Recognition of a Bacillus ArsR/SmtB regulator by an antibody Fv

An aspartate on the last helix of the target places a negative charge among valines and leucines, a few residues from the end of the chain. The target is a metalloregulator ArsR/SmtB family transcription factor from the Bacillus cereus group, and the binder is an antibody Fv. Every structure and every verdict on binding here comes from computation, not experiment.

Target sequence: MTTTKTISIETYEEKAEMLKLMGHPVRLKMLQGLINGPKNVSTIQSELDLPQSTISQHLGKLKSAKIVSSDRKGLEIFYQVRSADVKSLVDVLL

Starting design: VH: EVQLVQSGAEVKKPGESLKISCKGSGYSFTKHKVSWVRQMPGKGLEWMGFIRPSNSNINYAPSFQGQVTISADKSISTAYLQWSSLKASDTAMYYCARGGLNSLLGGLDSWGQGTLVTVSS VL: DIQMTQSPSSLSASVGDRVTITCRASQSIDSFLAWYQQKPGKAPKLLIYAADNLQSGVPSRFSGSGSGTDFTLTISSLQPEDFATYYCQQLWQYPWTFGQGTKVEIK

This is the structural model for those sequences.
């Protein structure tokens, strides 16, 4: 594997922030579930067995960091992982 | 050097149970996901699911959820596919396949020879 | 589920021809696509991973290209041993769906 020494400091900062936000047991489990496909909050809550307010706070952190995105499908909002880096990390780790 | 060796062909009647095996060698078995892939006679490939043996993480394709059981015994480097009650529609070739260390990027890089399962009255 | 649609379903070509098989995903899969070759009575064999990377031991006449939703497998000069069915598979999102296959026959 060849690495380049021209990677910008901004890139290192972005990847470090992504790793920090992933570095929580609830968020890791949440991301693993979202790799399977888009899910609404009630499905995520059912899988994690945590209060909806807790689920929404973690989703908010992931969304603000652009690790996940949300789409409206009918009357519901679904979340999905959009970062290829995150999918790859979850695949390697879990 | 990497090898996946599957158990032999099976002829069964509807309602019988069956457990087929896939033994890995020549690599670190627990570091790679093992997928099962069905191919019905004259048809294409269908991904059924995987197991990661190191932590027993299992993911089933929706159409196979509740229809089969995927498992592994890491002490003997073997993955299993199991039916509690076979149907005639389960007649197919079943492959096991190893994912690369990053299976999203590396795909299914080594395949077993297949196990033909025939279910008829 | 992400649907993978291959074109054509079958084709006949002569030795030496350039053969192109396409695979279209129902949504973006980035570059998380693999191509497989399956000869009659045999297990599938990985040809291309991550859309455009040639697997070790695969002849250089095989190449892959594309990203997003549209992908192509190319055989630059078809050989008699390339008679087979070819499948794409997306690995972006579970379930890891395959295309329906493209059968290549040698004239």
């Amino acid at each position: 594997m060849t690495t380049t020494k021209t990677i910008s400091i901004e890139t290192y900062e972005e990847k470090a922030e992504m790793l920090k936000l992933m570095g929580h047991p609830v968020r890791l489990k949440m991301l693993q579930g979202l790799i399977n496909g888009p899910k609404n909050v009630s499905t995520i809550q059912s899988e994690l067995d945590l209060p909806q307010s807790t689920i929404s706070q973690h989703l908010g952190k992931l969304k603000s960091a652009k690790i996940v995105s949300s789409d409206r499908k009918g009357l519901e909002i679904f979340y999905q992982v959009r970062s290829a880096d995150v999918k790859s990390l979850v695949d390697v780790l879990l | 050097e990497v090898q996946l060796v599957q158990s032999g062909a099976e002829v069964k009647k509807p309602g019988e149970s069956l457990k087929i095996s896939c033994k890995g060698s020549g690599y670190s078995f627990t570091k790679h996901k093992v997928s099962w892939v069905r191919q019905m006679p004259g048809k294409g490939l269908e991904w059924m699911g995987f197991i990661r043996p190191s932590n027993s993480n299992i993911n089933y394709a929706p159409s196979f959820q509740g229809q089969v059981t995927i498992s592994a015994d890491k002490s003997i480097s073997t993955a299993y596919l199991q039916w509690s009650s076979l149907k005639a529609s389960d007649t197919a070739m079943y492959y096991c396949a190893r994912g690369g260390l990053n299976s999203l990027l590396g795909g299914l890089d080594s395949w077993g020879q297949g196990t033909l399962v025939t279910v008829s009255s | 589920d992400i649907q993978m649609t291959q074109s054509p379903s079958s084709l006949s070509a002569s030795v030496g021809d350039r053969v192109t098989i396409t695979c279209r995903a129902s949504q973006s899969i980035d570059s998380f696509l693999a191509w497989y070759q399956q000869k009659p009575g045999k297990a599938p064999k990985l040809l291309i991973y991550a859309a455009d990377n040639l697997q070790s031991g695969v002849p250089s006449r095989f190449s892959g290209s594309g990203s997003g939703t549209d992908f192509t497998l190319t055989i630059s000069s078809l050989q008699p041993e390339d008679f087979a069915t070819y499948y794409c598979q997306q690995l972006w999102q579970y379930p890891w769906t395959f295309g329906q296959g493209t059968k290549v026959e040698i004239k």

Binder residues carry H: for the heavy chain or L: for the light chain, numbered sequentially along each. Target residues have no prefix.

At the start, that aspartate, Asp91, forms a salt bridge with H:Lys33 and hydrogen bonds with H:Ser103 and the backbone of H:Leu104. H:Arg52 reaches the target's C-terminal backbone. The light chain covers Ala84 and Lys87, along with a second patch from Ile35 to Gly37.

Round 1 combines H:His32 to Asp with L:Trp92 to Tyr. The change is predicted to hurt binding. H:His32 has no lasting contact with the target, whereas L:Trp92, in CDR-L3, lies against Ala84 and Lys87 and hydrogen bonds to Lys87 through its backbone. The variant cannot be placed reliably, and the two effects cannot be separated. The starting design remains the current lead.

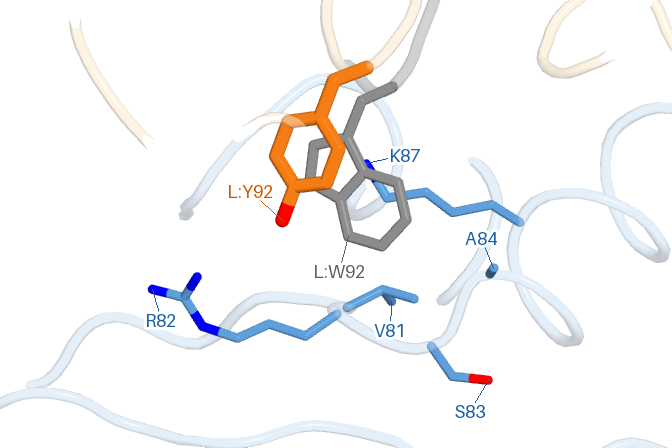
L:Trp92 to Tyr near Ala84 and Lys87, with the old side chain gray, the new one orange and target residues blue. Each close-up shows one of several predicted models, with close polar atoms joined by dashes; the description keeps to bonds found in a majority of the models.

Round 2 builds L:Gln27 to Arg and L:Trp92 to Phe into the current lead. The variant is modelled as the weaker binder. L:Gln27 only grazes Arg82. An arginine there might repel it, and phenylalanine offers Ala84 and Lys87 less surface than an indole, but without a dependable structure both ideas are conjecture.

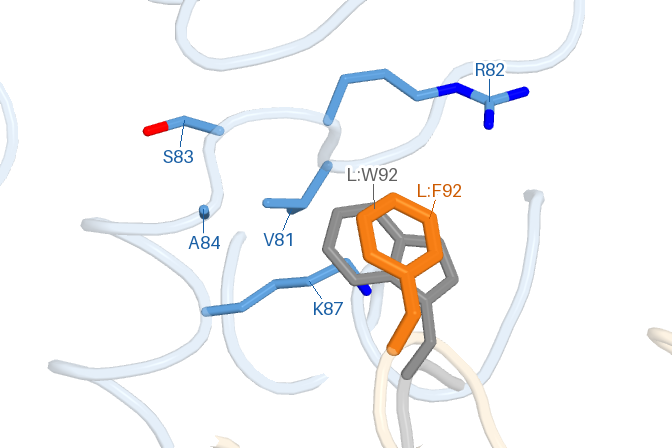
L:Trp92 to Phe, with Arg82, Ala84 and Lys87.

Round 3 enters three CDR-H3 mutations: H:Asn102 to Asp, H:Ser103 to Asp and H:Leu104 to Pro. The computed verdict is an impaired binder. The original loop rests on Val92 and Lys87 and hydrogen bonds to Asp91. The new contacts are uncertain, but added carboxylates probably repel Asp91, and proline has no backbone NH to offer it.

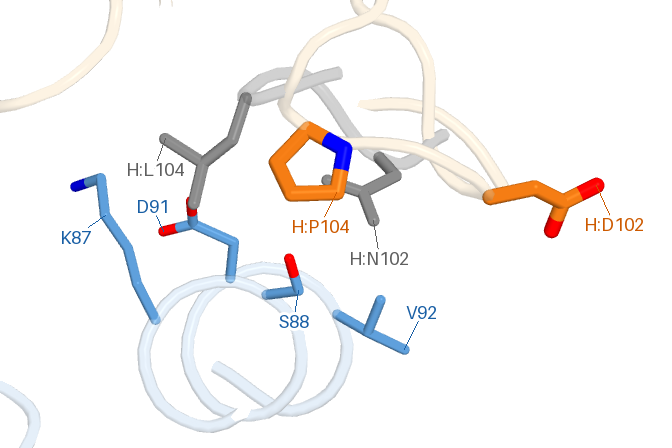
H:Leu104 to Pro and H:Asn102 to Asp, beside Lys87, Asp91 and Val92.

Round 4 sets H:Val34 to Ile, H:Asn102 to Leu and L:Asp30 to Asn against the current lead, and the prediction is weaker binding. H:Val34 makes no steady contact and L:Asp30 merely brushes Ala84, while H:Asn102 sits against Val92. No trustworthy arrangement emerges to show which mutation matters.

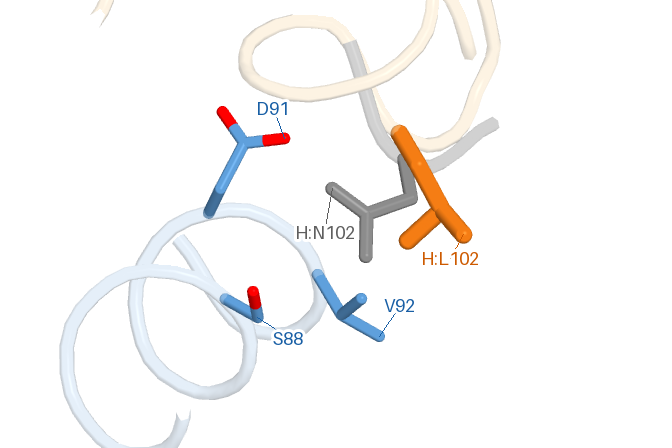
H:Asn102 to Leu, with Ser88, Asp91 and Val92.

In round 5, with H:Arg52 to Asn and H:Asn102 to Asp made, the binder is expected to grip more loosely than the current lead. H:Arg52, in CDR-H2, hydrogen bonds to the backbone of Asp91, Val92 and Leu94 and leans on Leu94. Carbonyls at the end of a helix suit a long cationic donor. The variant's position is unresolved, but losing that donor while adding an acid plausibly counts against it.

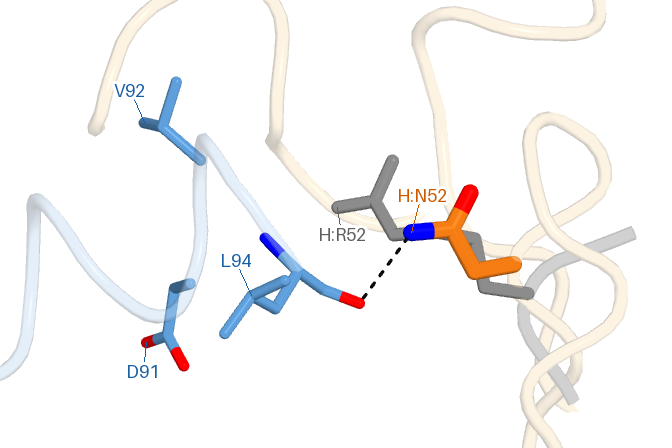
H:Arg52 to Asn, with Asp91, Val92 and Leu94.

Round 6 makes H:Asn102 to Leu alone, which hurts predicted binding. Leucine might seem a natural partner for Val92, which the asparagine touches, yet the variant finds no convincing fit. A small, neutral polar group may be better suited so near Asp91.

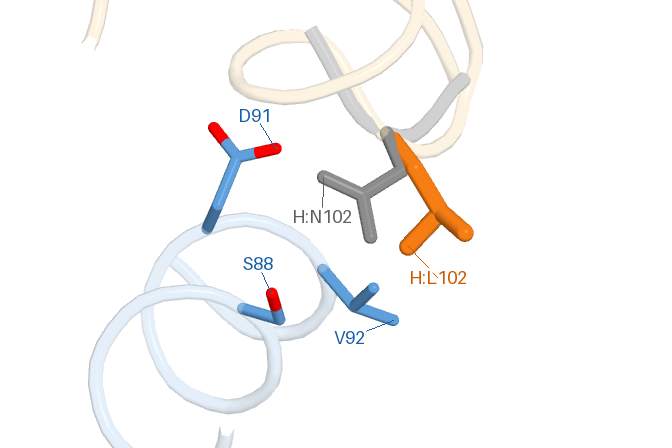
H:Asn102 to Leu beside Ser88, Asp91 and Val92.

Round 7 takes L:Trp92 to Tyr on its own, giving a weaker binder in the model than the current lead. This mutation is thus costly even without its partner from round 1. The new geometry is unclear, but since tyrosine can make the same backbone hydrogen bond, the likely loss is the broad indole face against Ala84 and Lys87.

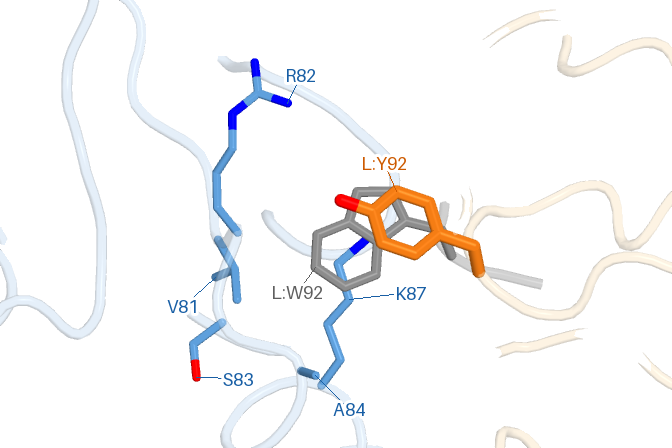
L:Trp92 to Tyr, with Val81 through Ala84 and Lys87.

Round 8 pairs H:Arg52 to Ser with H:Ser103 to Gly. The predicted verdict is impaired binding. Serine is probably too short to reach the backbone that H:Arg52 holds, and glycine lacks the hydroxyl that H:Ser103 offers Asp91. With no reliable placement, either loss could be responsible.

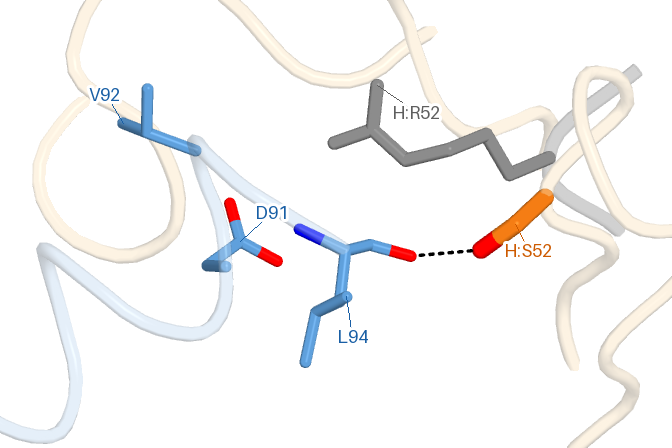
H:Arg52 to Ser, with Asp91, Val92 and Leu94.

Round 9 compares L:Gln93 to Tyr with the current lead, and it is computed to be weaker. The glutamine lies against Gly37, in the loop just beyond a helix. A rigid ring may be hard to accommodate so close to the target's backbone, although its position cannot be established.

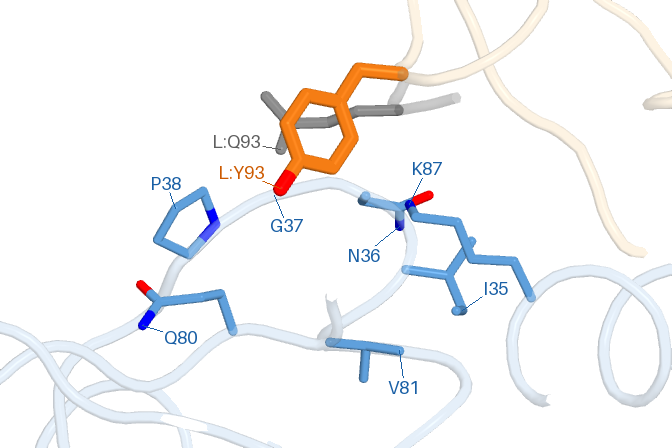
L:Gln93 to Tyr, with Asn36, Gly37, Pro38 and Lys87.

In round 10, once H:Asn55 to Val and L:Gln93 to Asn are made, the binder is expected to grip more tightly than the current lead. The shorter amide of L:Asn93 exchanges contact with Gly37 for a hydrogen bond to Lys87, and L:Phe32 also settles against that lysine. H:Val55 skims Leu93 and Leu94, where the asparagine skimmed only Leu94. Closer engagement of Lys87 and a nonpolar neighbour for the leucines may both contribute. Both mutations are carried forward.

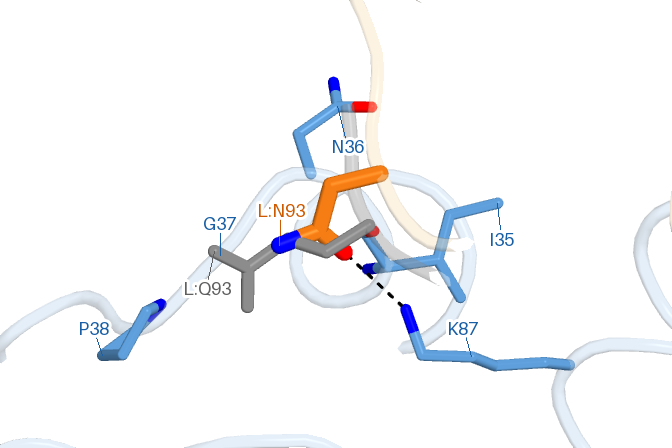
L:Gln93 to Asn, with Asn36, Gly37 and Lys87.

Round 11 brings H:Asn102 to Asp, H:Leu105 to Trp and L:Tyr94 to Trp. Together they are predicted to hurt binding severely. In the current lead these positions respectively touch Val92, graze Ser88 and rest on Asn36. Bulky indoles and an acid near Asp91 could each interfere, but the variant has no well-defined complex to inspect.

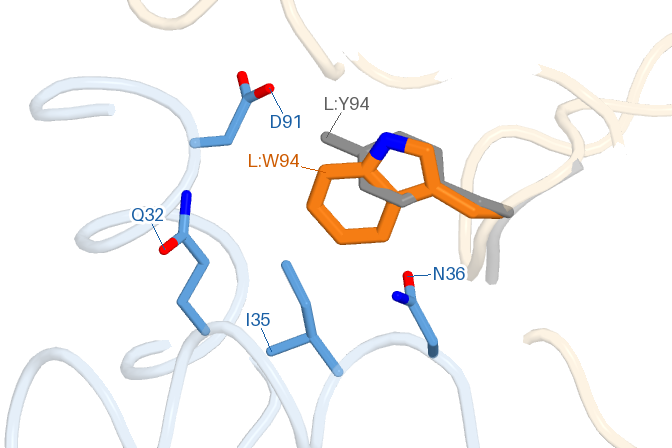
L:Tyr94 to Trp, superimposed on the earlier design's pose, with Gln32, Ile35, Asn36 and Asp91.

Round 12 builds H:Asn57 to Val, H:Asn59 to Ser and L:Tyr94 to Leu from the current lead, and the result is the weaker predicted binder. H:Val57 gives up the asparagine's hydrogen bond to the Leu94 backbone and scarcely reaches Gln32. H:Ser59 loses a faint contact with Asn36. L:Leu94 stays against Asn36 and adds a hydrogen bond between their backbones, so the heavy-chain losses seem the likelier cause.

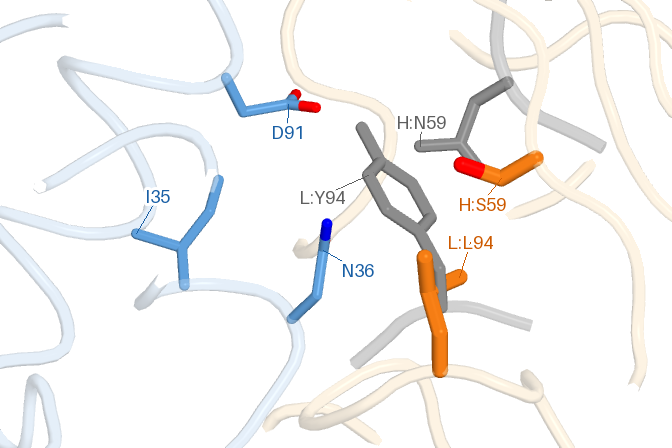
L:Tyr94 to Leu and H:Asn59 to Ser, with Ile35, Asn36 and Asp91.

Round 13 enters H:Leu104 to Met, and the computed verdict is an improved binder. Like leucine, methionine lies across Lys87 and Asp91 and bonds to Asp91 through its backbone. Elsewhere, L:Asn93 gains a hydrogen bond to the Asn36 backbone, and the L:Tyr94 backbone gains one to Asn36. H:Ser103 loses its side-chain bond to Asp91, and L:Phe32 leaves Lys87. The flexible, unbranched side chain may let the interface resettle, though this mixed exchange does not fully explain the gain. The variant becomes the current lead.

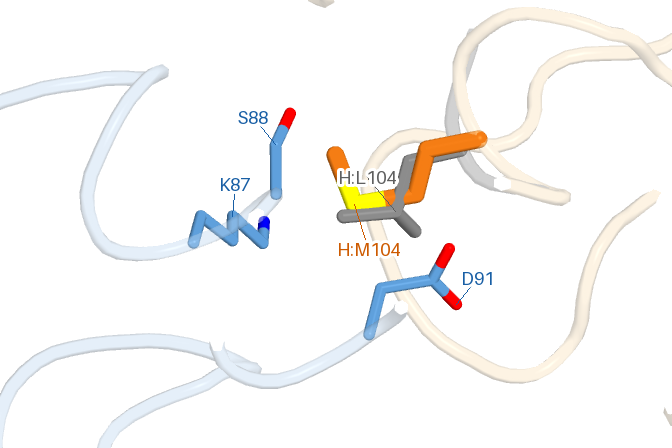
H:Leu104 to Met, with Lys87, Ser88 and Asp91.

Round 14 sets H:Arg52 to Lys, H:Ser103 to Thr and L:Tyr94 to Asn against the current lead, and the prediction is stronger binding. H:Lys52 preserves the positive charge and the packing on Leu94, but of the arginine's backbone partners it keeps only Val92. H:Thr103 retains the backbone bond to Asp91. L:Asn94 rests on Asn36 as the tyrosine did, now bonding backbone to backbone.

Around them, H:Asn57 gains a hydrogen bond to Gln32, H:Met104 reaches Ile35 and L:Trp92 meets Arg82, while L:Asn93 loses its bond to the Asn36 backbone. The benefit may lie in this wider fit, and no single mutation can claim it. All three join the current lead.

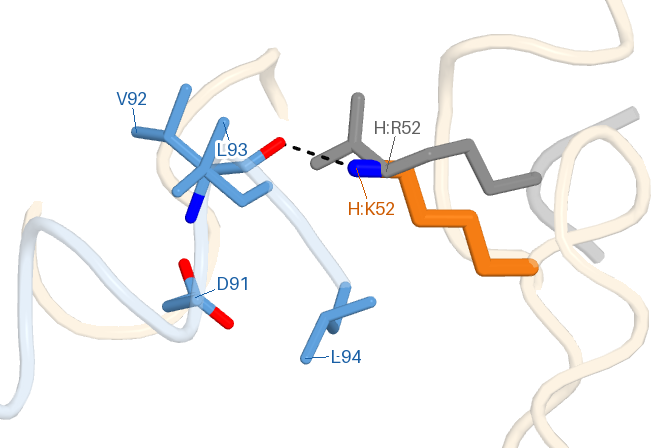
H:Arg52 to Lys, with Asp91 through Leu94.

In round 15, with H:Lys33 to Pro, H:Asn57 to Ser and H:Met104 to Asn made, the binder is expected to grip far more loosely than the current lead. H:Lys33 holds Asp91 by both carboxylate and backbone, H:Asn57 links Gln32 to the Leu94 backbone, and H:Met104 spans Ile35, Lys87 and Asp91. The new contacts cannot be assigned, but removing charge, reach and nonpolar surface at once plausibly accounts for the large loss.

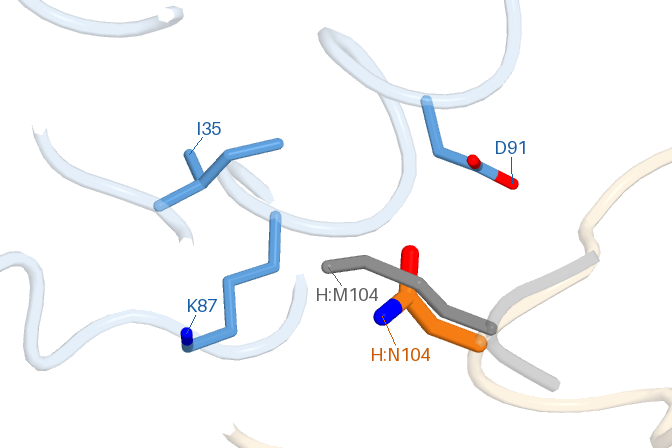
H:Met104 to Asn, with Ile35, Lys87 and Asp91.

Round 16 makes H:Asn57 to His, which is roughly neutral for predicted binding. The imidazole reproduces the amide's hydrogen bonds to Gln32 and the Leu94 backbone. It also presses against Gln32, a gain perhaps offset as H:Met104 parts from Ile35. The current lead keeps its asparagine.

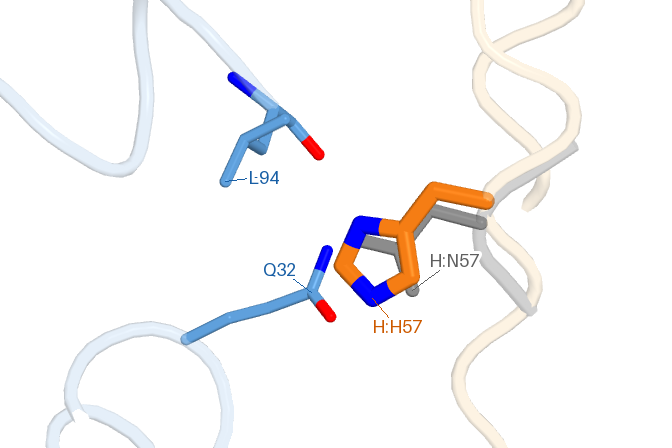
H:Asn57 to His, with Gln32 and Leu94.

The best design overall is that of round 14, predicted to bind far better than the start, with a confidently modelled interface. It carries H:Lys52, H:Val55, H:Thr103, H:Met104, L:Asn93 and L:Asn94.

Final design: VH: EVQLVQSGAEVKKPGESLKISCKGSGYSFTKHKVSWVRQMPGKGLEWMGFIKPSVSNINYAPSFQGQVTISADKSISTAYLQWSSLKASDTAMYYCARGGLNTMLGGLDSWGQGTLVTVSS VL: DIQMTQSPSSLSASVGDRVTITCRASQSIDSFLAWYQQKPGKAPKLLIYAADNLQSGVPSRFSGSGSGTDFTLTISSLQPEDFATYYCQQLWNNPWTFGQGTKVEIK

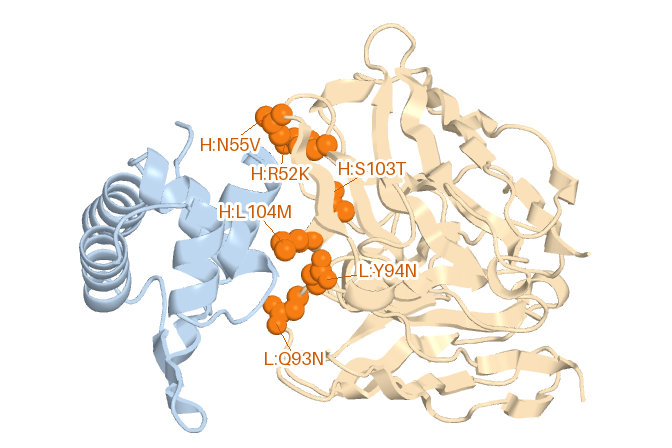
The whole final complex, with the target pale blue, the binder pale orange and side chains that differ from the start as orange spheres.

The predictions favor a binder that surrounds Asp91 with a positive charge from H:Lys33 and backbone hydrogen bonds from H:103 and H:104, with methionine preferred to leucine at H:104. Along the target's C-terminus, they favor a long cationic side chain at H:52, asparagine over leucine at H:102, and asparagine or histidine at H:57 to link Leu94 with Gln32. On the light chain, they favor tryptophan at L:92 over Ala84 and Lys87, a short amide at L:93 for Lys87, and a residue at L:94 whose backbone can meet Asn36.

Single mutations argue against tyrosine at L:92 or L:93 and leucine at H:102. Less certainly, because they appear only in combinations, the predictions also disfavor acids or proline in CDR-H3 near Asp91, short side chains at H:52, tryptophan at H:105 or L:94, and loss of the lysine at H:33.